Editing an antibody Fv against a Sinomicrobium copper chaperone

The binder covered a mostly helical surface of a copper chaperone from Sinomicrobium, where aliphatic side chains lay among charged and polar ones. All structures and binding outcomes described here were computational estimates, and none was measured.

The target sequence, possibly one domain of the protein: MKKEIPAIVEIFRTDITDPVRADICALVLSRHFPHAGIDFDLEDTDHILRIEDSDIDPEGIISVLKSMGITGDLL

The starting Fv, which was the first working design: VH: EVQLVQSGAEVKKPGESLRISCKGSGYDSNFEFIEWVRQMPGKGLEWMGDIPPYNSDTTYSPSFQGHVTISADKSISTAYLQWSSLKASDTAMYYCARDPFVIEFSEGYWGQGTLVTVSS VL: DIVMTQTPLSLPVTPGEPASISCKSSQSLVHSNVGRNLLTWYLQKPGQSPQLLIYWASYRASGVPDRFSGSGSGTDFTLKISRVEAEDVGVYYCQNTLSLPYTFGQGTKLEIK

Predicted complex (target, then binder):
């Protein structure tokens, strides 16, 4: 299927606490970054967003989060 | 209150150009995906395409690719649908709407529609 | 393109009785990251713009009465009205909102008989 360049993982701290809002966020991010793996760990005190892709634009991800009114920091 | 307000009805002749508009108000976000939907007289809904909130990287349904242009002016919260040369088969109601996967899906907004009539 | 097929296309009902509309997609509408079914239902009342009824197959939009419910998963979806009222007349559409292009079903015209 896809040719595999080693996947990159980036971890973001967020202020998302609601699982439904996390799902909405994942849907928006998937539209912007269609090949990304997207996972939340809302039980972590940092409300972790994990992105996995062959290439990642952390500023682009932070910009999408900001457009949704979500604070996101690269860890 | 969030609203999508479309430009008024148009009566045109084949071969003429046209641009219709969809102005959003009542929200401060620029992350709205705006889609256009055609409804031919007596027919169902047809998805034409959408434009993302962050760039002009418009997506078109294959049926409409090359036949219309979707664009936006983000500084005035306005999306556009335009034809360079209208055909009689373009006679229809045209709606703009927020894509339903955007934040707060419970508030799906549709414009009031713009009737375009193309006849000799 | 995902083909959306609605049945029935015409649905005469008696007021106070239930109604059920089927929508089938040619491909699964399950989103790989979130596991939700990205199927949307609309009602277009006579002379009006479409209005959102249901998103994610089963979530009612704001202001939609709880007599409307959506169910199903994968490729098979159902919209139910538990007790039809006169204000419910119009054409109901399902829409693929998983993958571009976001295709609609043909519509189901609900009428009071």

HC and LC mark the binder's heavy and light chains. Residues are numbered sequentially along each chain, without an antibody numbering scheme.

1. Checked computationally, HC aspartate 50 to tyrosine, HC phenylalanine 105 to asparagine and LC leucine 38 to phenylalanine looked like a severe downgrade. Asp50 had formed a salt bridge with target Arg31, Leu38 had rested against target Leu27, and Phe105 had grazed target Ile24. The candidate could not be docked reliably. Lost charge pairing or crowding may have been responsible, but neither was isolated.

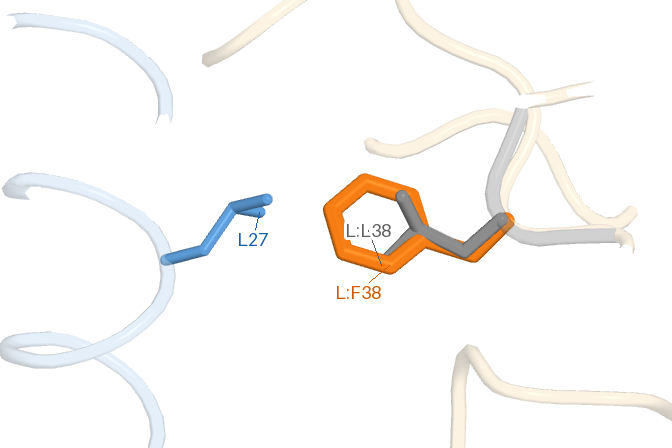
LC leucine 38 to phenylalanine is overlaid on the earlier pose beside target Leu27, with the old side chain gray, the new one orange and the target blue. Throughout, dashed lines are the polar contacts of just the one model drawn; the text goes by what most predictions agree on, which may be fewer bonds.

2. Following HC serine 29 to aspartate, HC isoleucine 103 to valine and LC arginine 36 to tyrosine, the Fv was predicted to bind more weakly. Tyr36 still lay against target Asp23, but a hydrogen bond replaced the salt bridge, a plausible cost at an acidic site. Asp29 gained only a glancing contact with target Ser67, and Val103 lost one with target Ile24.

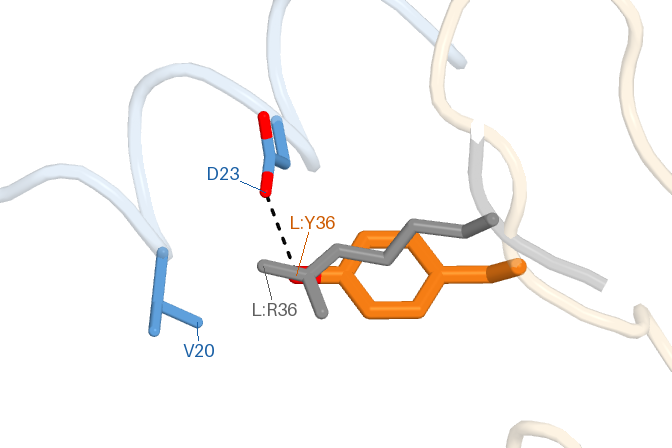
LC arginine 36 to tyrosine is shown with target Val20 and Asp23.

3. The candidate carrying LC leucine 38 to asparagine ranked below the working design in predicted binding. Leucine had packed against target Leu27, whereas asparagine scarcely reached it. This single edit suggested that the target leucine needed a nonpolar partner here, a role for which a polar amide was poorly suited.

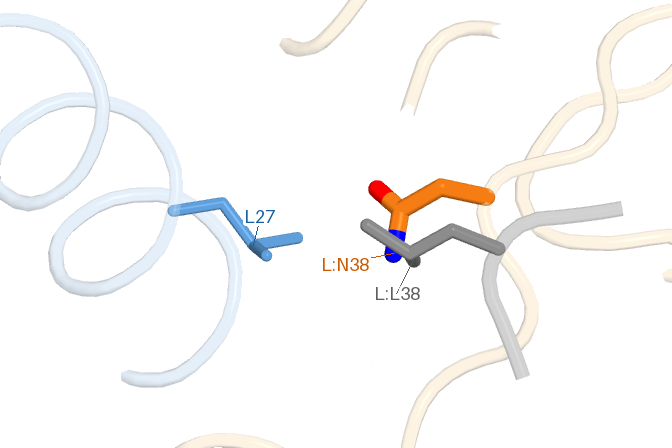
LC leucine 38 to asparagine is shown with target Leu27.

4. With HC aspartate 99 to histidine, isoleucine 103 to leucine and glutamate 104 to serine in place, the modelled Fv appeared to match the working design. Position 99 lost its salt bridge to target Arg31, and LC Tyr102 its hydrogen bond to the same residue. Leu103 still brushed target Ile24, while Ser104 no longer did. The contacts did not explain why these losses were tolerated.

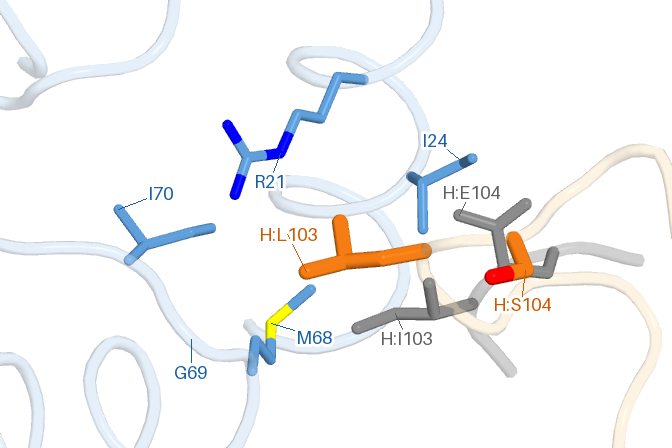
HC isoleucine 103 to leucine and glutamate 104 to serine are shown near target Arg21, Ile24 and Met68.

5. Tested in silico, LC histidine 31 to phenylalanine looked like a downgrade. The new ring kept the contact with target Leu27 and also reached target Ser30, but neighbouring LC Val34 lost its packing on Leu27. The larger ring may have disturbed the fit of its own loop, CDR-L1.

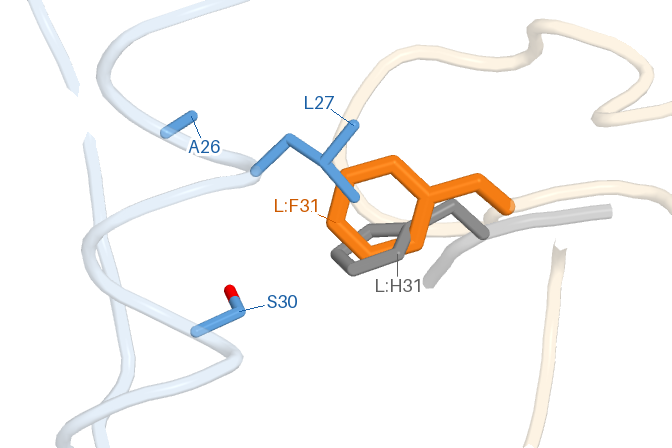
LC histidine 31 to phenylalanine is shown with target Ala26, Leu27 and Ser30.

6. After HC phenylalanine 33 to tyrosine, predicted binding was about as strong as before. The ring in CDR-H1 still lay against target Arg31 and His32, and its new hydroxyl allowed a hydrogen bond to His32. That bond may only have repaid the cost of shedding water. Phenylalanine stayed.

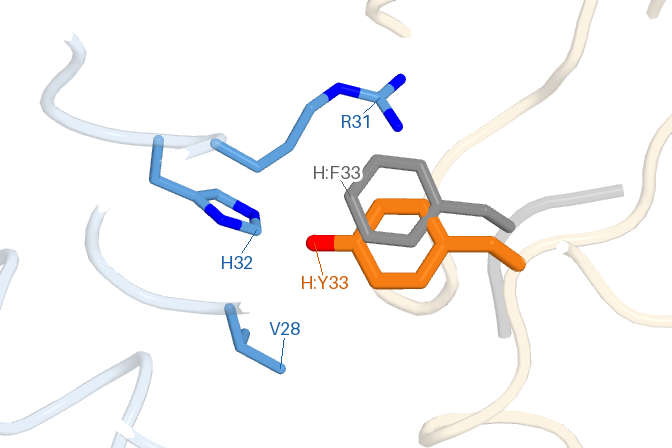
HC phenylalanine 33 to tyrosine is shown with target Val28, Arg31 and His32.

7. Set against the working design, LC histidine 31 to tyrosine underperformed in the predictions. Both side chains packed on target Leu27, so the contacts alone offered no explanation. Together with the phenylalanine result, this suggested that the position was unsuited to a large aromatic ring.

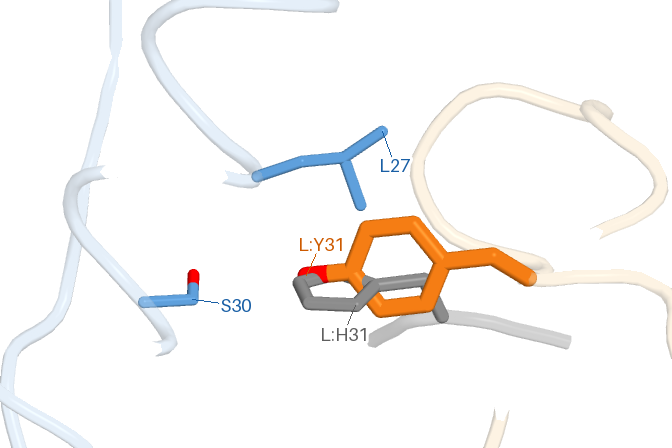
LC histidine 31 to tyrosine is shown with target Leu27 and Ser30.

8. With HC tyrosine 54 to phenylalanine, HC phenylalanine 101 to tryptophan and LC tyrosine 102 to aspartate, the Fv was predicted to trail the working design. Phe54 lost the hydrogen bond to target His32 but reached target Val64. Trp101 added target Val28 to its Arg31 contact, and Asp102 turned a hydrogen bond with Arg31 into a salt bridge. However, the pose shifted and HC Phe33 came off Arg31, perhaps outweighing the gains.

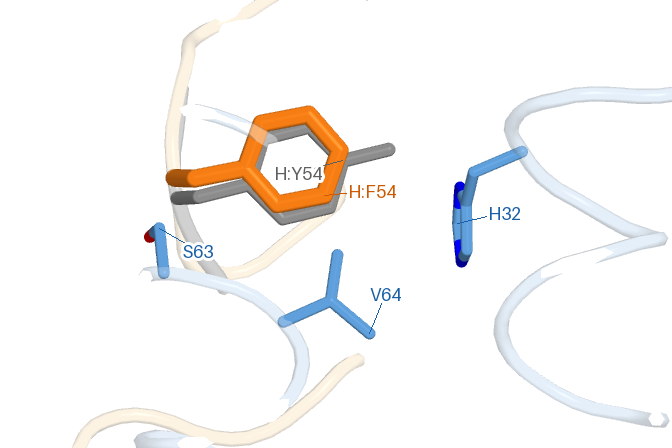
HC tyrosine 54 to phenylalanine is shown near target His32, Ser63 and Val64, with the old binder overlaid on the new pose.

9. Assessed computationally, HC phenylalanine 31 to glutamine, LC tryptophan 56 to glutamate and LC tyrosine 102 to tryptophan looked like a major downgrade. No dependable pose emerged. Phe31 had touched target Ser67 and Met68, Tyr102 had hydrogen-bonded to target Arg31, and Trp56 had covered target Val20, Ile24 and Leu27. Placing a carboxylate on that hydrophobic patch was a likely, though unisolated, cause.

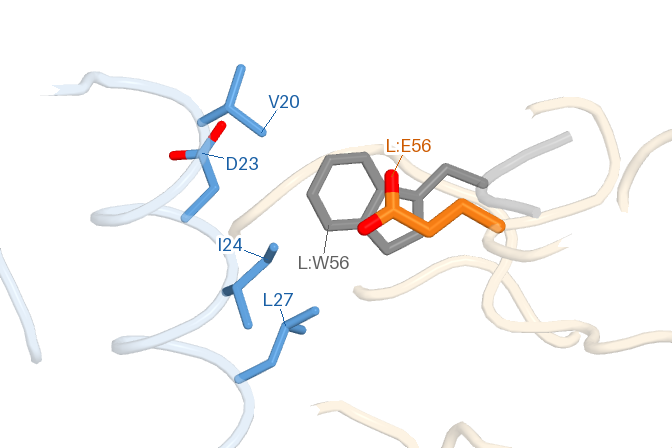
LC tryptophan 56 to glutamate is shown with target Val20, Asp23, Ile24 and Leu27.

10. Following HC tyrosine 54 to histidine, the Fv was expected to bind about as strongly as before. Histidine reproduced both the packing and the hydrogen bond with target His32, so either polar ring seemed adequate at this CDR-H2 position. Tyrosine was retained.

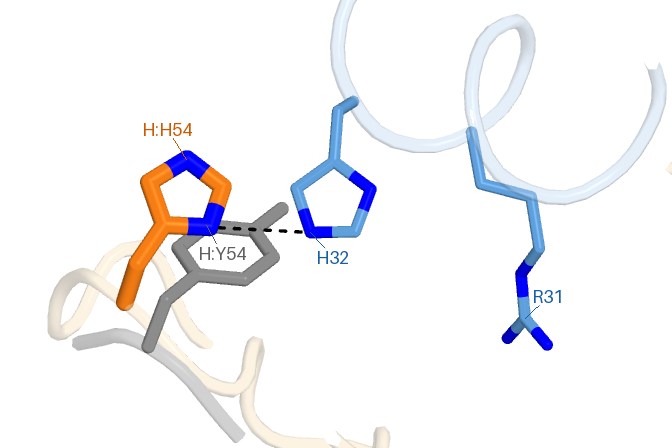
HC tyrosine 54 to histidine is shown with target Arg31 and His32.

11. The candidate with HC valine 102 to arginine outperformed the working design in predicted binding. Valine had made no consistent contact, but arginine stretched from CDR-H3 to pack on target Val28 and hydrogen-bond to target Ser67. Its long stem and polar tip seemed to suit this mixed surface. HC Glu35 also gained a salt bridge with target Arg31, HC Asp99 packed against that arginine, and HC Phe31 reached target Ser63. The edit was carried forward.

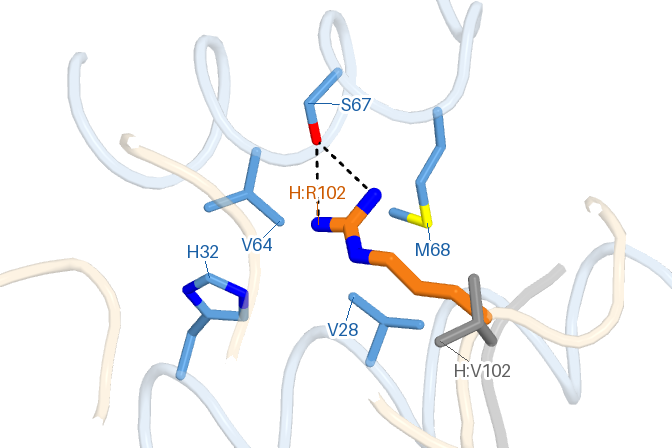
HC valine 102 to arginine is shown with target Val28, His32, Val64, Ser67 and Met68.

12. With HC phenylalanine 31 to alanine in place, the modelled Fv appeared to outbind the working design. The ring had lain against target Ser63, Val64 and Ser67, whereas alanine only skimmed target His32 and Ser67. Less contact could not itself explain the gain, though removing bulk may have let neighbouring residues settle. Alanine joined the working design.

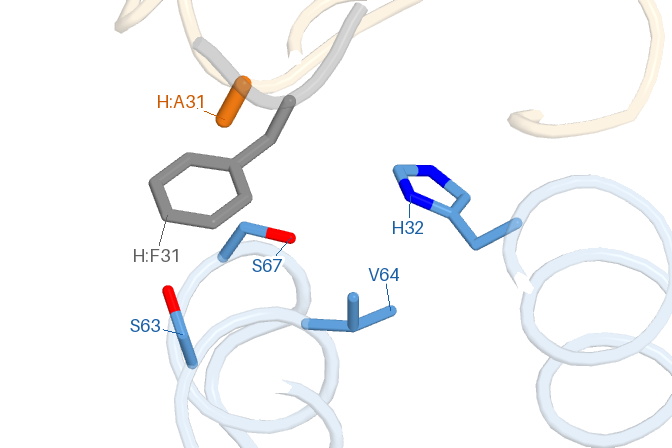
HC phenylalanine 31 to alanine is shown with target His32, Ser63, Val64 and Ser67.

13. Checked in silico, HC alanine 31 to glycine, aspartate 50 to asparagine and proline 53 to leucine looked like a steep downgrade. Gly31 gained a backbone hydrogen bond to target His32, but Leu53 lost the proline's packing there, and neutral Asn50 gave up the salt bridge to target Arg31. Both candidates that removed Asp50 had now fared very poorly, implicating its charge, although each carried other edits.

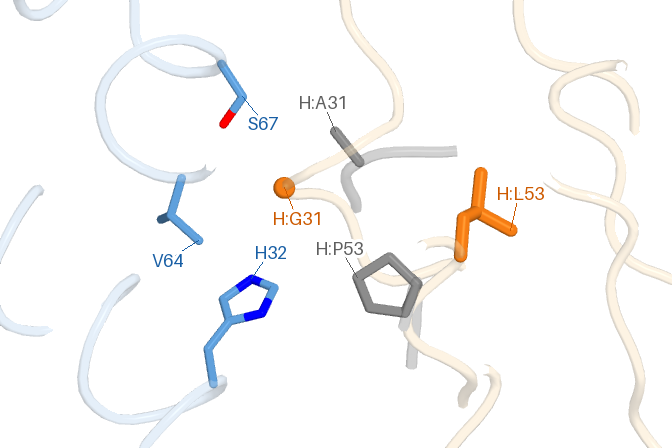
HC alanine 31 to glycine and proline 53 to leucine are shown with target His32, Val64 and Ser67.

14. After HC isoleucine 103 to valine, predicted binding was essentially unchanged. Isoleucine had by now come to pack on target Ile24; valine did likewise, and HC Glu104 joined it. The extra carbon seemed dispensable, hinting that the other edits in candidate 2 had caused its decline. Isoleucine stayed.

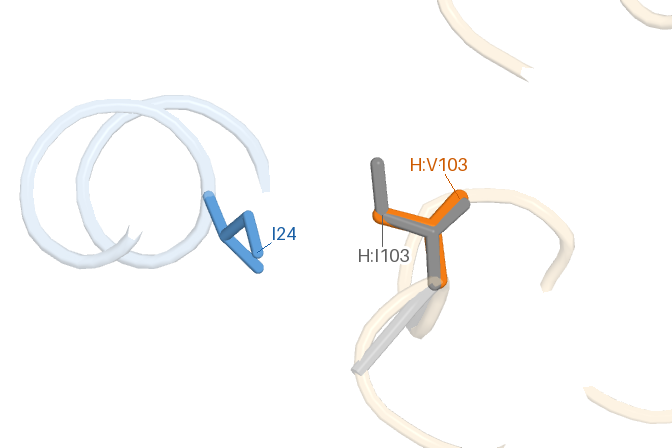
HC isoleucine 103 to valine is shown with target Ile24.

15. The set of HC phenylalanine 105 to tyrosine, LC histidine 31 to asparagine and LC tryptophan 56 to phenylalanine surpassed the working design in predicted binding. Phe56 covered the same target residues as tryptophan: Val20, Asp23, Ile24 and Leu27. Asn31 largely withdrew from Leu27, and position 105 had no lasting contact either way. LC Arg36 gained packing on target Asp23, LC Tyr59 reached target Val20, and LC Tyr102 regained its hydrogen bond to target Arg31. Smaller side chains may have allowed closer seating, but no edit could be credited alone. All three were kept.

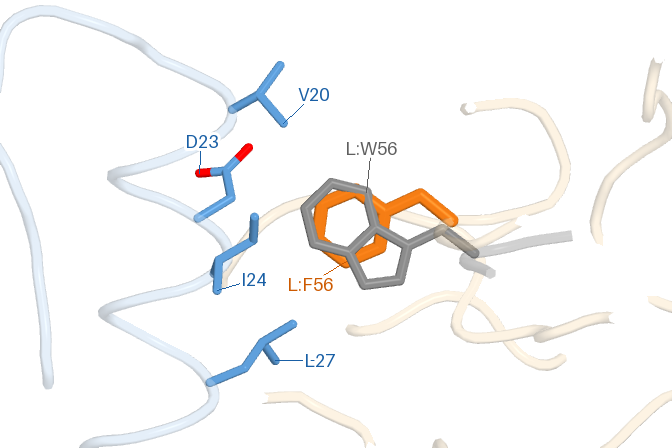
LC tryptophan 56 to phenylalanine is shown with target Val20, Asp23, Ile24 and Leu27.

16. With HC phenylalanine 101 to arginine, the modelled Fv appeared level with the working design. Arginine preserved the packing on target Leu27 and Arg31 and added hydrogen bonds to target Ser30 and the Leu27 backbone. LC Asn31 also closed on Leu27. A positive charge beside target Arg31 may have offset these gains, and phenylalanine remained.

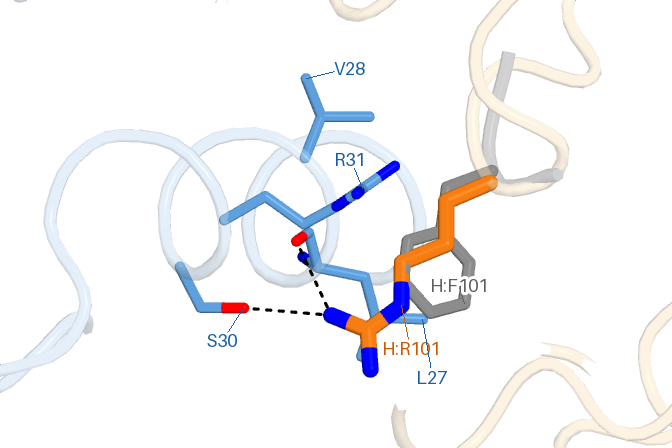
HC phenylalanine 101 to arginine is shown with target Leu27, Val28, Ser30 and Arg31.

Candidate 15 was the best overall, with a confidently modelled interface and predicted binding far better than the start. It carried HC Ala31, Arg102 and Tyr105, and LC Asn31 and Phe56.

Its sequence: VH: EVQLVQSGAEVKKPGESLRISCKGSGYDSNAEFIEWVRQMPGKGLEWMGDIPPYNSDTTYSPSFQGHVTISADKSISTAYLQWSSLKASDTAMYYCARDPFRIEYSEGYWGQGTLVTVSS VL: DIVMTQTPLSLPVTPGEPASISCKSSQSLVNSNVGRNLLTWYLQKPGQSPQLLIYFASYRASGVPDRFSGSGSGTDFTLKISRVEAEDVGVYYCQNTLSLPYTFGQGTKLEIK

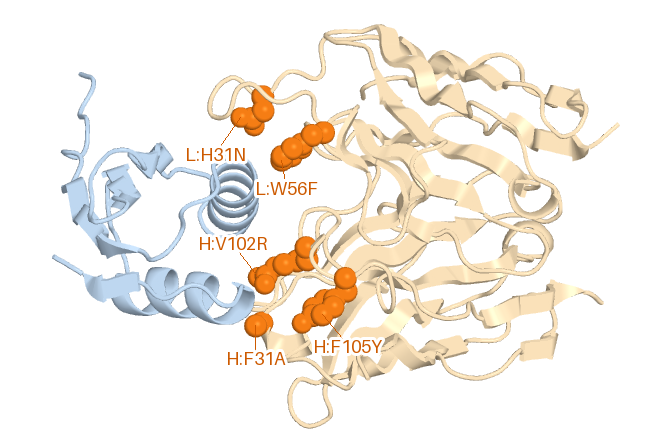
The final complex is shown with the target pale blue, the binder pale orange and the changed side chains as orange spheres.

The predictions favored acidic and aromatic partners around target Arg31: HC Glu35, Asp50 and Asp99 supplied salt bridges, while HC Phe33, HC Phe101 and LC Tyr102 supplied rings. Asp50 seemed worth preserving, whereas Asp99 was replaceable in one combination. Target His32 was met by HC Pro53 and a polar ring at HC 54.

The hydrophobic patch of target Val20, Ile24 and Leu27 favored an aromatic at LC 56, leucine at LC 38 and a branched aliphatic at HC 103. At its edge, LC Arg36 paired with target Asp23, and HC Glu104 with target Arg21. The clearest single gains came from arginine at HC 102, spanning target Val28 and Ser67, and alanine at HC 31.

The predictions argued against large rings at LC 31, a polar amide at LC 38 and, less certainly, an acid at LC 56 or the loss of charge at HC 50 or LC 36. Extra hydrogen bonds alone did not reliably improve predicted binding.